Engineer: The target is a thioredoxin from Methanotrichaceae: MRSQDERAAFPEVVLTEFYTEACGFCREEAMILEELAEVFARKVEFRRIDAQVEGRLAEEQVVFNVPTLILERDGELVERFNGFVAGERLERAIRDALR

The starting design is a 94-residue minibinder: MSEEEKKRLEAIKKYLEKAREQIKEKMKFFSEEERKEIKERAKEKIKEIAEKYGLDAEALLNGGEEVDYEGLSDNTINNLVWFLAVLEVIEEMQ

Co-folded model of the target and the binder:
Amino acid sequence: MRSQDERAAFPEVVLTEFYTEACGFCREEAMILEELAEVFARKVEFRRIDAQVEGRLAEEQVVFNVPTLILERDGELVERFNGFVAGERLERAIRDALR
Amino acid sequence: MSEEEKKRLEAIKKYLEKAREQIKEKMKFFSEEERKEIKERAKEKIKEIAEKYGLDAEALLNGGEEVDYEGLSDNTINNLVWFLAVLEVIEEMQ
């Protein structure tokens, strides 16, 4: 299907993780996000933002600590997680957002 | 969920969005070092709040475990505690 990339290029649900390289919980979260990215391929856009490199973005989202995950649908906040999030819990939140 | 619970959750969500906007605007007037201080002092206040209300401080600070208080969801409590702690520190430094 020639238009698959166009449909996949506009996911309604976006999950963004703010992290730093020194953050141990962030490394664990990243492995969970890699697994979820395969589960939700083409349905959810996963972003990882280095809060030290993109300090202004982290301040704009009022990132207090890392990891911080922000789940959005159509640009609107669905849920914010301040801290590490277990895979099962994050998967449930994503599935609820996709409903 | 009962209608009373839905109304309470909606009020909390509105409060949290206003708090986030307040923090965002107030943080603009602090230096980078002051913003770091606010975050560190907020962590100390979260430990104090956790002790006072019998909450799990490590879960509030780092996530990973559920925090439940008076029927509120773990994520709602985490957001409330963080935003309130940060706002309190900002007020102390102004």

Where do they meet?

Analyst: The target offers loops at V62 to N65 and G83 to A86, a strand carrying E79 to N82, and helical residues including F25, E59, E60 and R89. Binder helices 1, 2 and 4 gather around target F64, while binder residues 62 and 64 hydrogen-bond backbone to backbone with target F84. All structures and outcomes here are computed, with no experimental support.

Engineer: What does N62R do in the first round?

Analyst: It gives a poorer predicted binder. Binder N62, in helix 3, rests against target F25 besides bonding to F84. Arginine leaves no reliable pose, perhaps because its long, charged side chain fits badly there.

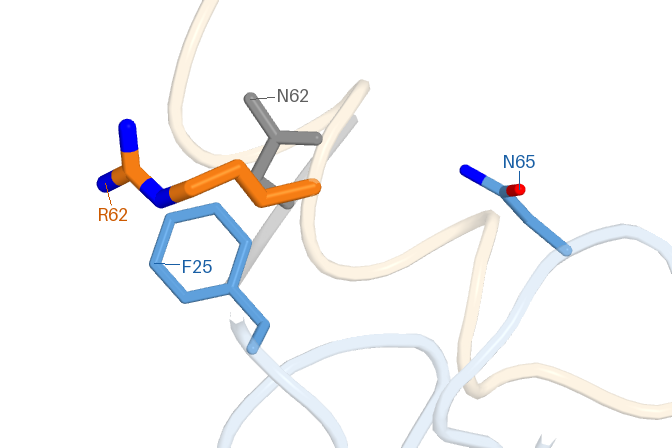
N62R overlaid on the earlier pose near target F25 and N65, with the old side chain gray, the new one orange and target residues blue. In every panel, a dashed line is a polar contact in that particular model; a bond that most other predictions lack is treated as absent in the text.

Engineer: And F83W, in helix 4?

Analyst: That is predicted to weaken binding. Binder F83 lies against target F64 and R80, and the tryptophan variant cannot be placed confidently. The larger ring may lack room.

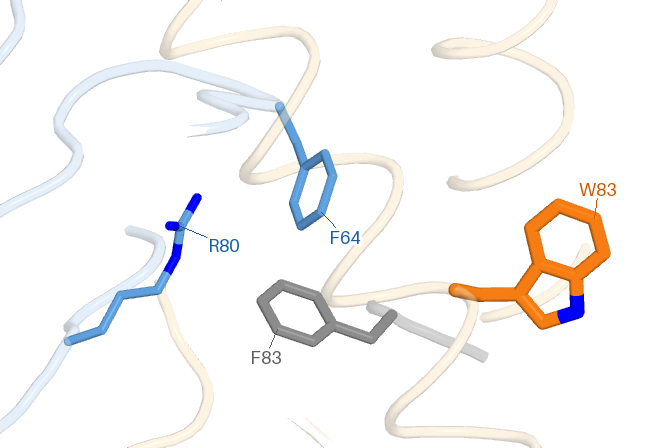
F83W overlaid on the earlier pose, with target F64 and R80.

Engineer: What about G63I?

Analyst: It is predicted to be severely damaging. Binder G63 sits in a loop, just brushing target N82, G83 and F84. With isoleucine the pose is uncertain; a branched side chain plausibly obstructs the close backbone approach on either side.

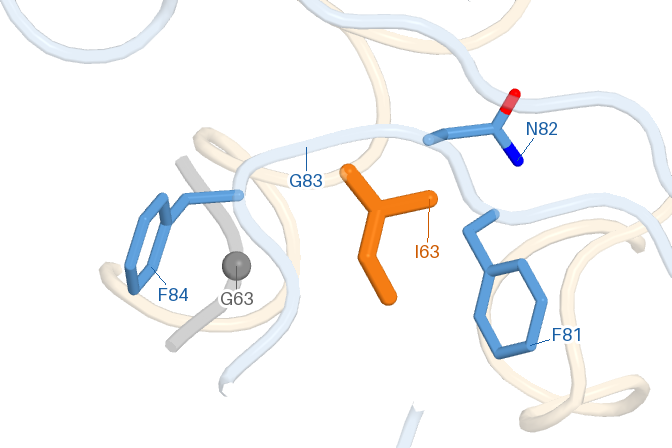
G63I overlaid on the earlier pose, with target F81, N82, G83 and F84.

Engineer: How does F83K fare?

Analyst: It is inferior by the score, so the starting design remains the incumbent. No dependable pose emerges. Lysine would put a positive charge near target R80, which may be unfavorable.

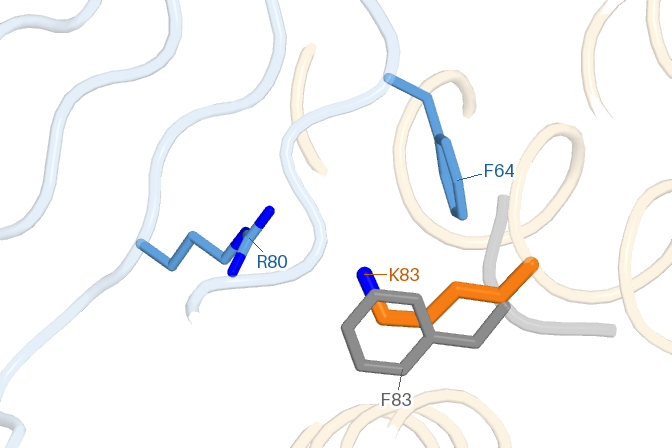
F83K with target F64 and R80.

Engineer: What comes of K43Q, in helix 2?

Analyst: This variant is a better predicted binder and becomes the incumbent. Lysine and glutamine both only graze target N65, so the contacts do not explain the gain.

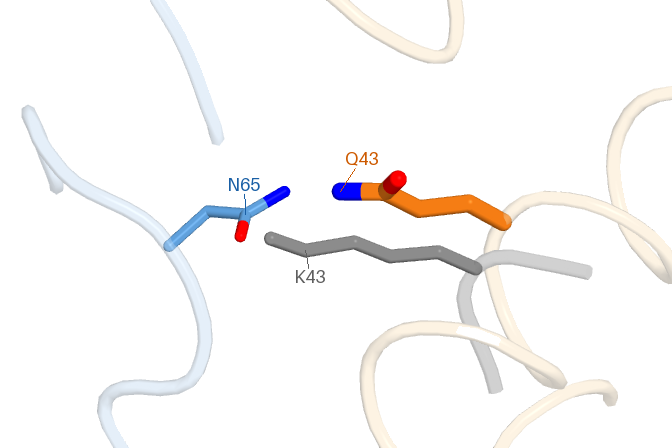
K43Q with target N65.

Engineer: And F83D on that background?

Analyst: It is predicted to strengthen binding greatly, and is carried forward. Binder F83 leans on target R80 in the incumbent, whereas aspartate merely skims F64. Binder R20 moves from target V62 to R80, despite their like charges, binder K24 settles against V62, and binder N79 loses its hydrogen bond to target N82. A small acid may ease crowding and offset the nearby positive charge, though it forms no salt bridge with the target.

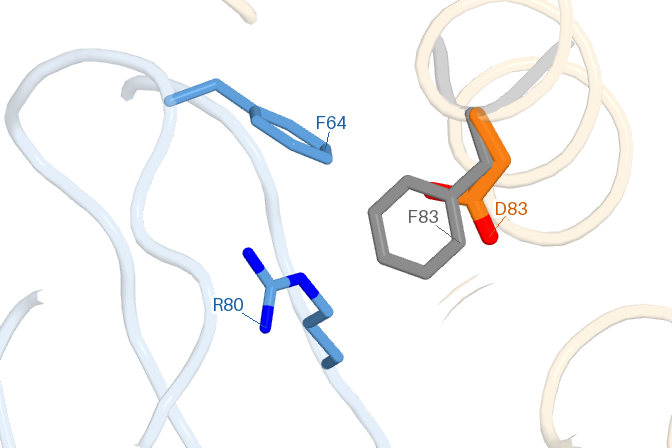
F83D with target F64 and R80.

Engineer: The next round combines A11E, N62H, E70G and L84Y. What happens?

Analyst: The combination is superior by the score, and all four enter the incumbent. Binder H62 keeps the asparagine's contacts with target F25 and F84, and the other three positions have no lasting target contact before or after. Binder E66 gains packing against target R89, while binder N78 loses a hydrogen bond to the backbone of target N82. No single substitution can take the credit.

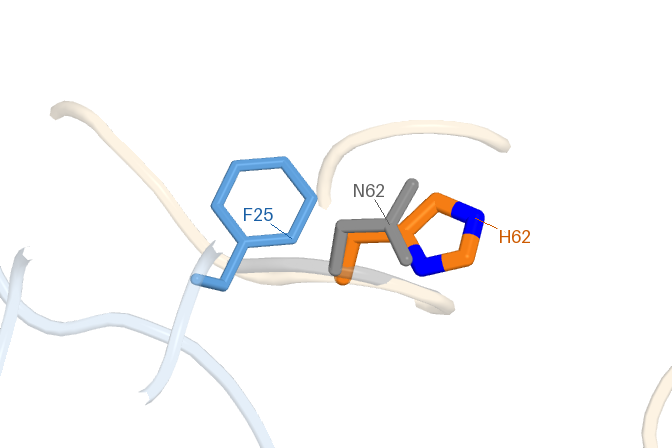
N62H with target F25.

Engineer: What about R20M, Q43Y, G64V and D74W together?

Analyst: They make a much poorer predicted binder. Binder M20 lies against target V62 and R80, and Y43 hydrogen-bonds to target N65. But binder V64 trades the backbone bond to target F84 for contact with F25, and W74 forfeits the salt bridge to target R89. Binder K24 also loses its salt bridge to target E60. These polar losses may outweigh the new packing.

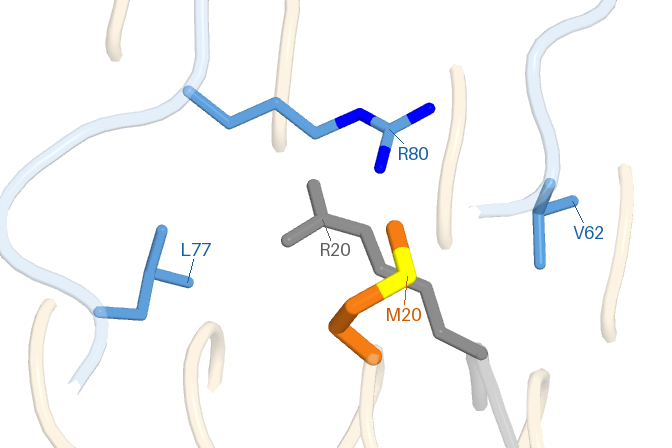
R20M with target V62, L77 and R80.

Engineer: What does K24N do alone?

Analyst: It is expected to hurt badly. From helix 1, the binder's lysine lies along target E60 and V62 and pairs with the E60 carboxylate. Asparagine, shorter and neutral, hardly reaches either, suggesting that length and charge matter. Binder K39 also shifts its hydrogen bond from the backbone of target V63 to that of F64.

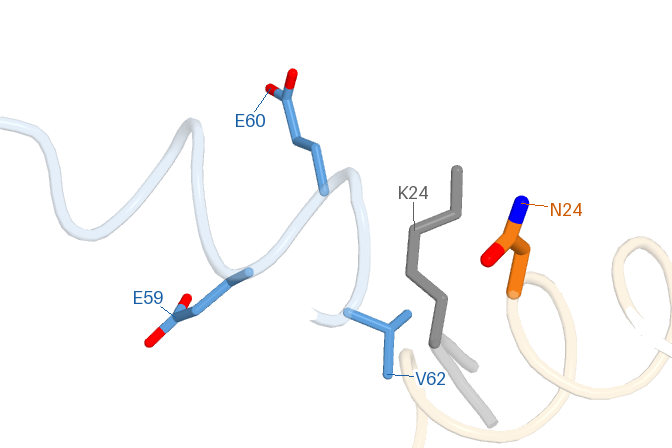
K24N with target E59, E60 and V62.

Engineer: And K24E with R35M, W82H and D83E?

Analyst: That set is far inferior by the score. Binder E24 still touches target V62, and M35 packs against target E59 and F64, but the salt bridges to E60 and E59 are gone. Binder H82 retains target N82 while losing F64, and E83 has no steady contact. Removing both positive partners of an acidic patch is a plausible cause, though not isolated.

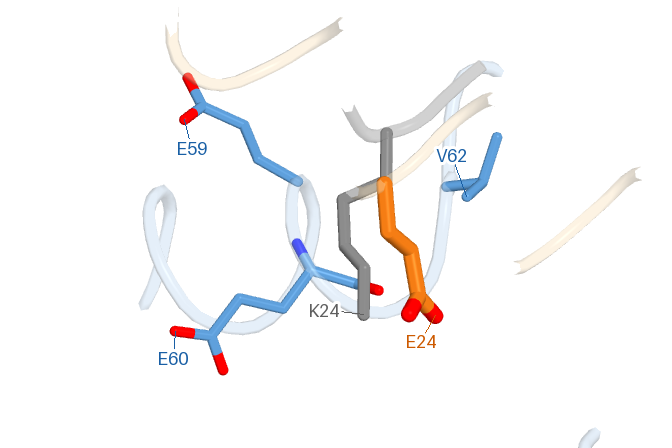
K24E with target E59, E60 and V62.

Engineer: How about H62Y?

Analyst: It is predicted to be tolerated, scoring about the same, and the incumbent keeps histidine. Tyrosine loses the packing against target F25 but preserves the backbone bond to F84, and binder E66 gains a salt bridge to target R89. The F25 contact may be dispensable, or that bridge may compensate.

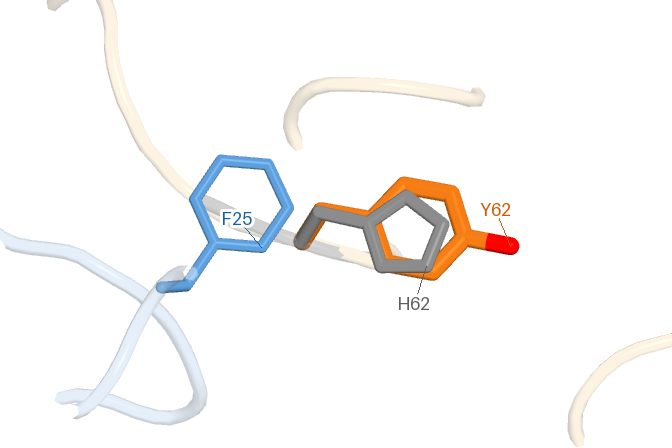
H62Y with target F25.

Engineer: What follows from N78Y, in helix 4?

Analyst: Predicted binding weakens sharply. Binder N78 hydrogen-bonds to target N82, which tyrosine scarcely touches. The links from binder K24 to target E60 and binder K39 to target V63 also break. A compact amide seems to suit this spot better than a large ring.

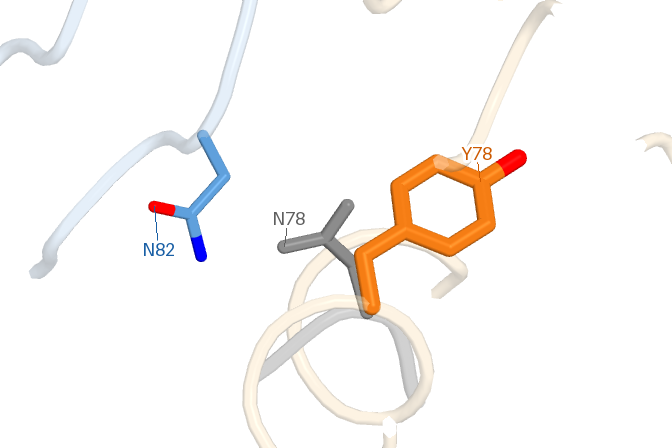
N78Y with target N82.

Engineer: And R20P?

Analyst: Proline there is predicted to be highly damaging. The binder's contact with target R80 disappears, and K24, one turn along, loses target E60. Removing the like-charge pairing might seem helpful, but proline lacks a backbone NH and probably distorts helix 1.

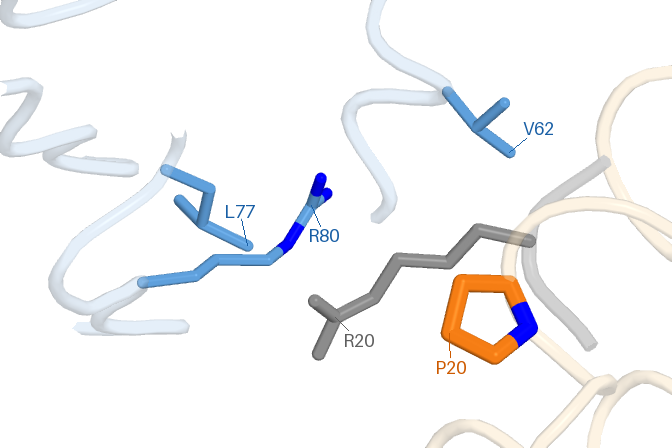
R20P with target V62, L77 and R80.

Engineer: What happens with G64Y, E66G, N78T and N79D?

Analyst: The result is a far poorer predicted binder, with a shifted pose. Binder D79 gains a salt bridge to target R80 and a hydrogen bond to N82, while T78 only packs against N82. Binder residues 62 and 64 both lose their backbone bonds to target F84, and G66 gives up target R89 and R92. The new salt bridge apparently cannot make up for the loop coming loose.

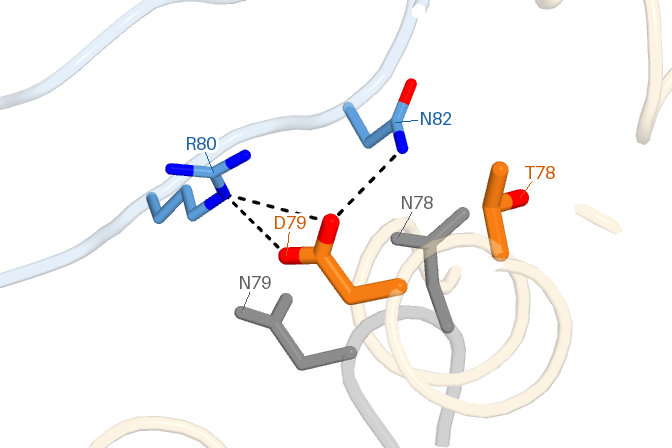
N79D and N78T with target R80 and N82.

Engineer: What about G64A by itself?

Analyst: It is expected to hurt considerably. One added methyl group costs the binder this position's backbone bond to target F84, and the salt bridges from binder K24 to target E60 and binder D74 to target R89 go too. The loop may need a backbone shape or close fit that only glycine allows.

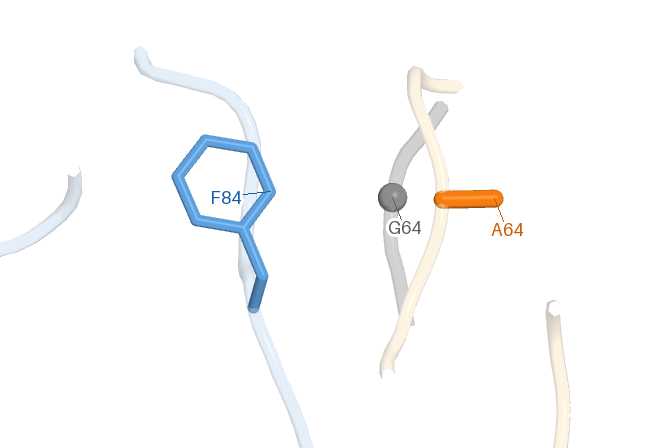
G64A with target F84.

Engineer: And the round with K24G, E65I, N78K and N79Q?

Analyst: By the score it is greatly inferior, and has no trustworthy pose. In the incumbent, binder K24 pairs with target E60, E65 brushes target A86, and N78 and N79 hydrogen-bond to target N82 and the R80 backbone. Several polar links are at risk, so the blame cannot be assigned.

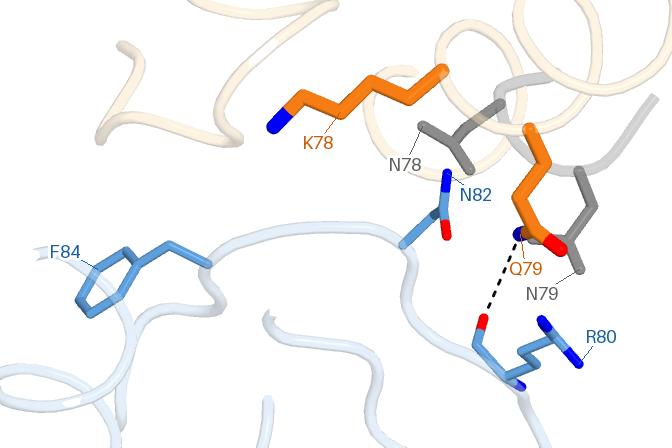
N79Q and N78K with target R80, N82 and F84.

Engineer: How does W82E turn out?

Analyst: It is predicted to weaken binding substantially. Binder W82, in helix 4, packs against target F64 and N82. Glutamate hydrogen-bonds to target N65 and N82 but leaves F64, and binder K24 and K39 lose their links to target E60 and V63. Extra hydrogen bonds seem a poor exchange for aromatic packing here.

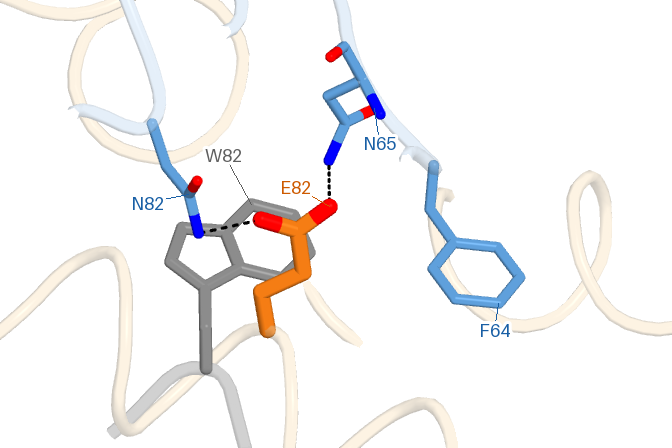
W82E with target F64, N65 and N82.

Engineer: What about K24E, E65D, N75H and V86L?

Analyst: Together they are predicted to be very damaging, and the pose is unresolved. Binder N75 had hydrogen-bonded to target E79 and the R80 backbone while resting on F81, V86 had touched target F64, and E65 had grazed target A86. Binder E24 would also face the like-charged target E60. Any of these changes could contribute.

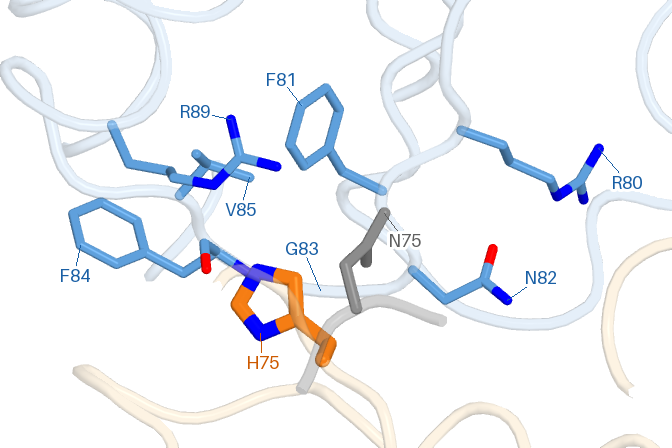
N75H with target R80, F81, N82, G83, F84, V85 and R89.

Engineer: And G64M?

Analyst: Methionine yields a much poorer predicted binder. As with alanine, this position's backbone bond to target F84 is lost, along with the bridge from binder D74 to target R89. Even a flexible side chain seems unable to stand in for glycine.

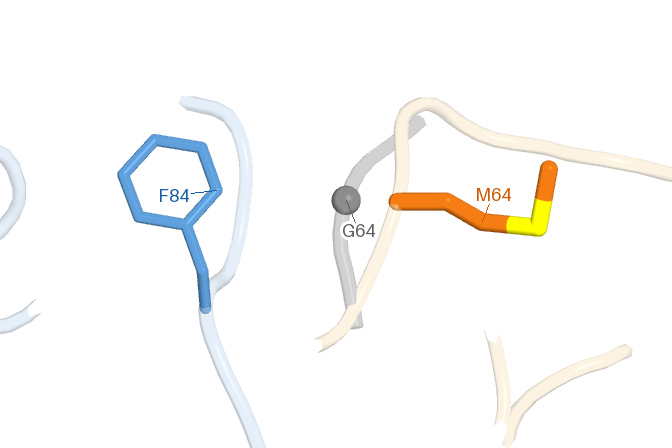
G64M with target F84.

Engineer: Which design is best overall?

Analyst: The incumbent from round seven, carrying A11E, K43Q, N62H, E70G, F83D and L84Y. It is a far better predicted binder than the start, with a confidently modelled interface. Its sequence is: MSEEEKKRLEEIKKYLEKAREQIKEKMKFFSEEERKEIKERAQEKIKEIAEKYGLDAEALLHGGEEVDYGGLSDNTINNLVWDYAVLEVIEEMQ

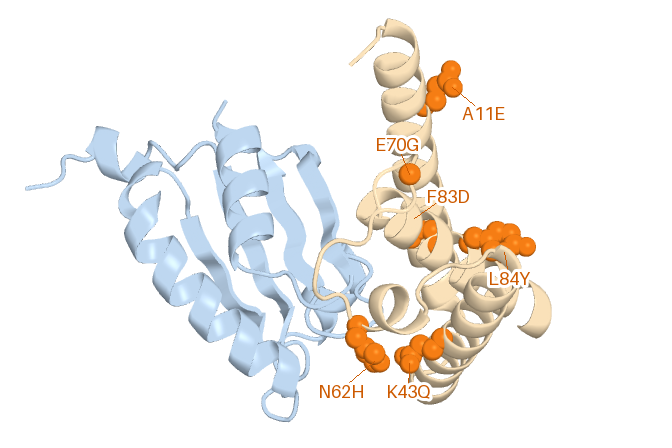
The final complex, with the target pale blue, the binder pale orange and side chains that differ from the start as orange spheres.

Engineer: So what does this target want from a binder?

Analyst: The predictions favor a loop lying close against the backbone of target F84, with glycine at binder positions 63 and 64. Position 62 accommodates asparagine, histidine or tyrosine, but arginine is disfavored.

Around target F64, they favor aromatic packing from binder W82, accompanied by I23, K39 and V86. Along the target's E79 to N82 strand, the best design uses compact amides at binder 75, 78 and 79, though only 78 is tested alone.

Charges are best matched: binder K24 and R35 face target E60 and E59, while binder D74 and E66 face target R89 and R92. The clearest evidence is for the long, positive side chain at 24. At binder 83, near target R80, aspartate is preferred to phenylalanine, tryptophan or lysine.

The predictions argue against proline at binder 20, a bulky ring at 78, any side chain on the loop glycines, and new contacts gained at the expense of the F84 backbone bonds or the F64 packing.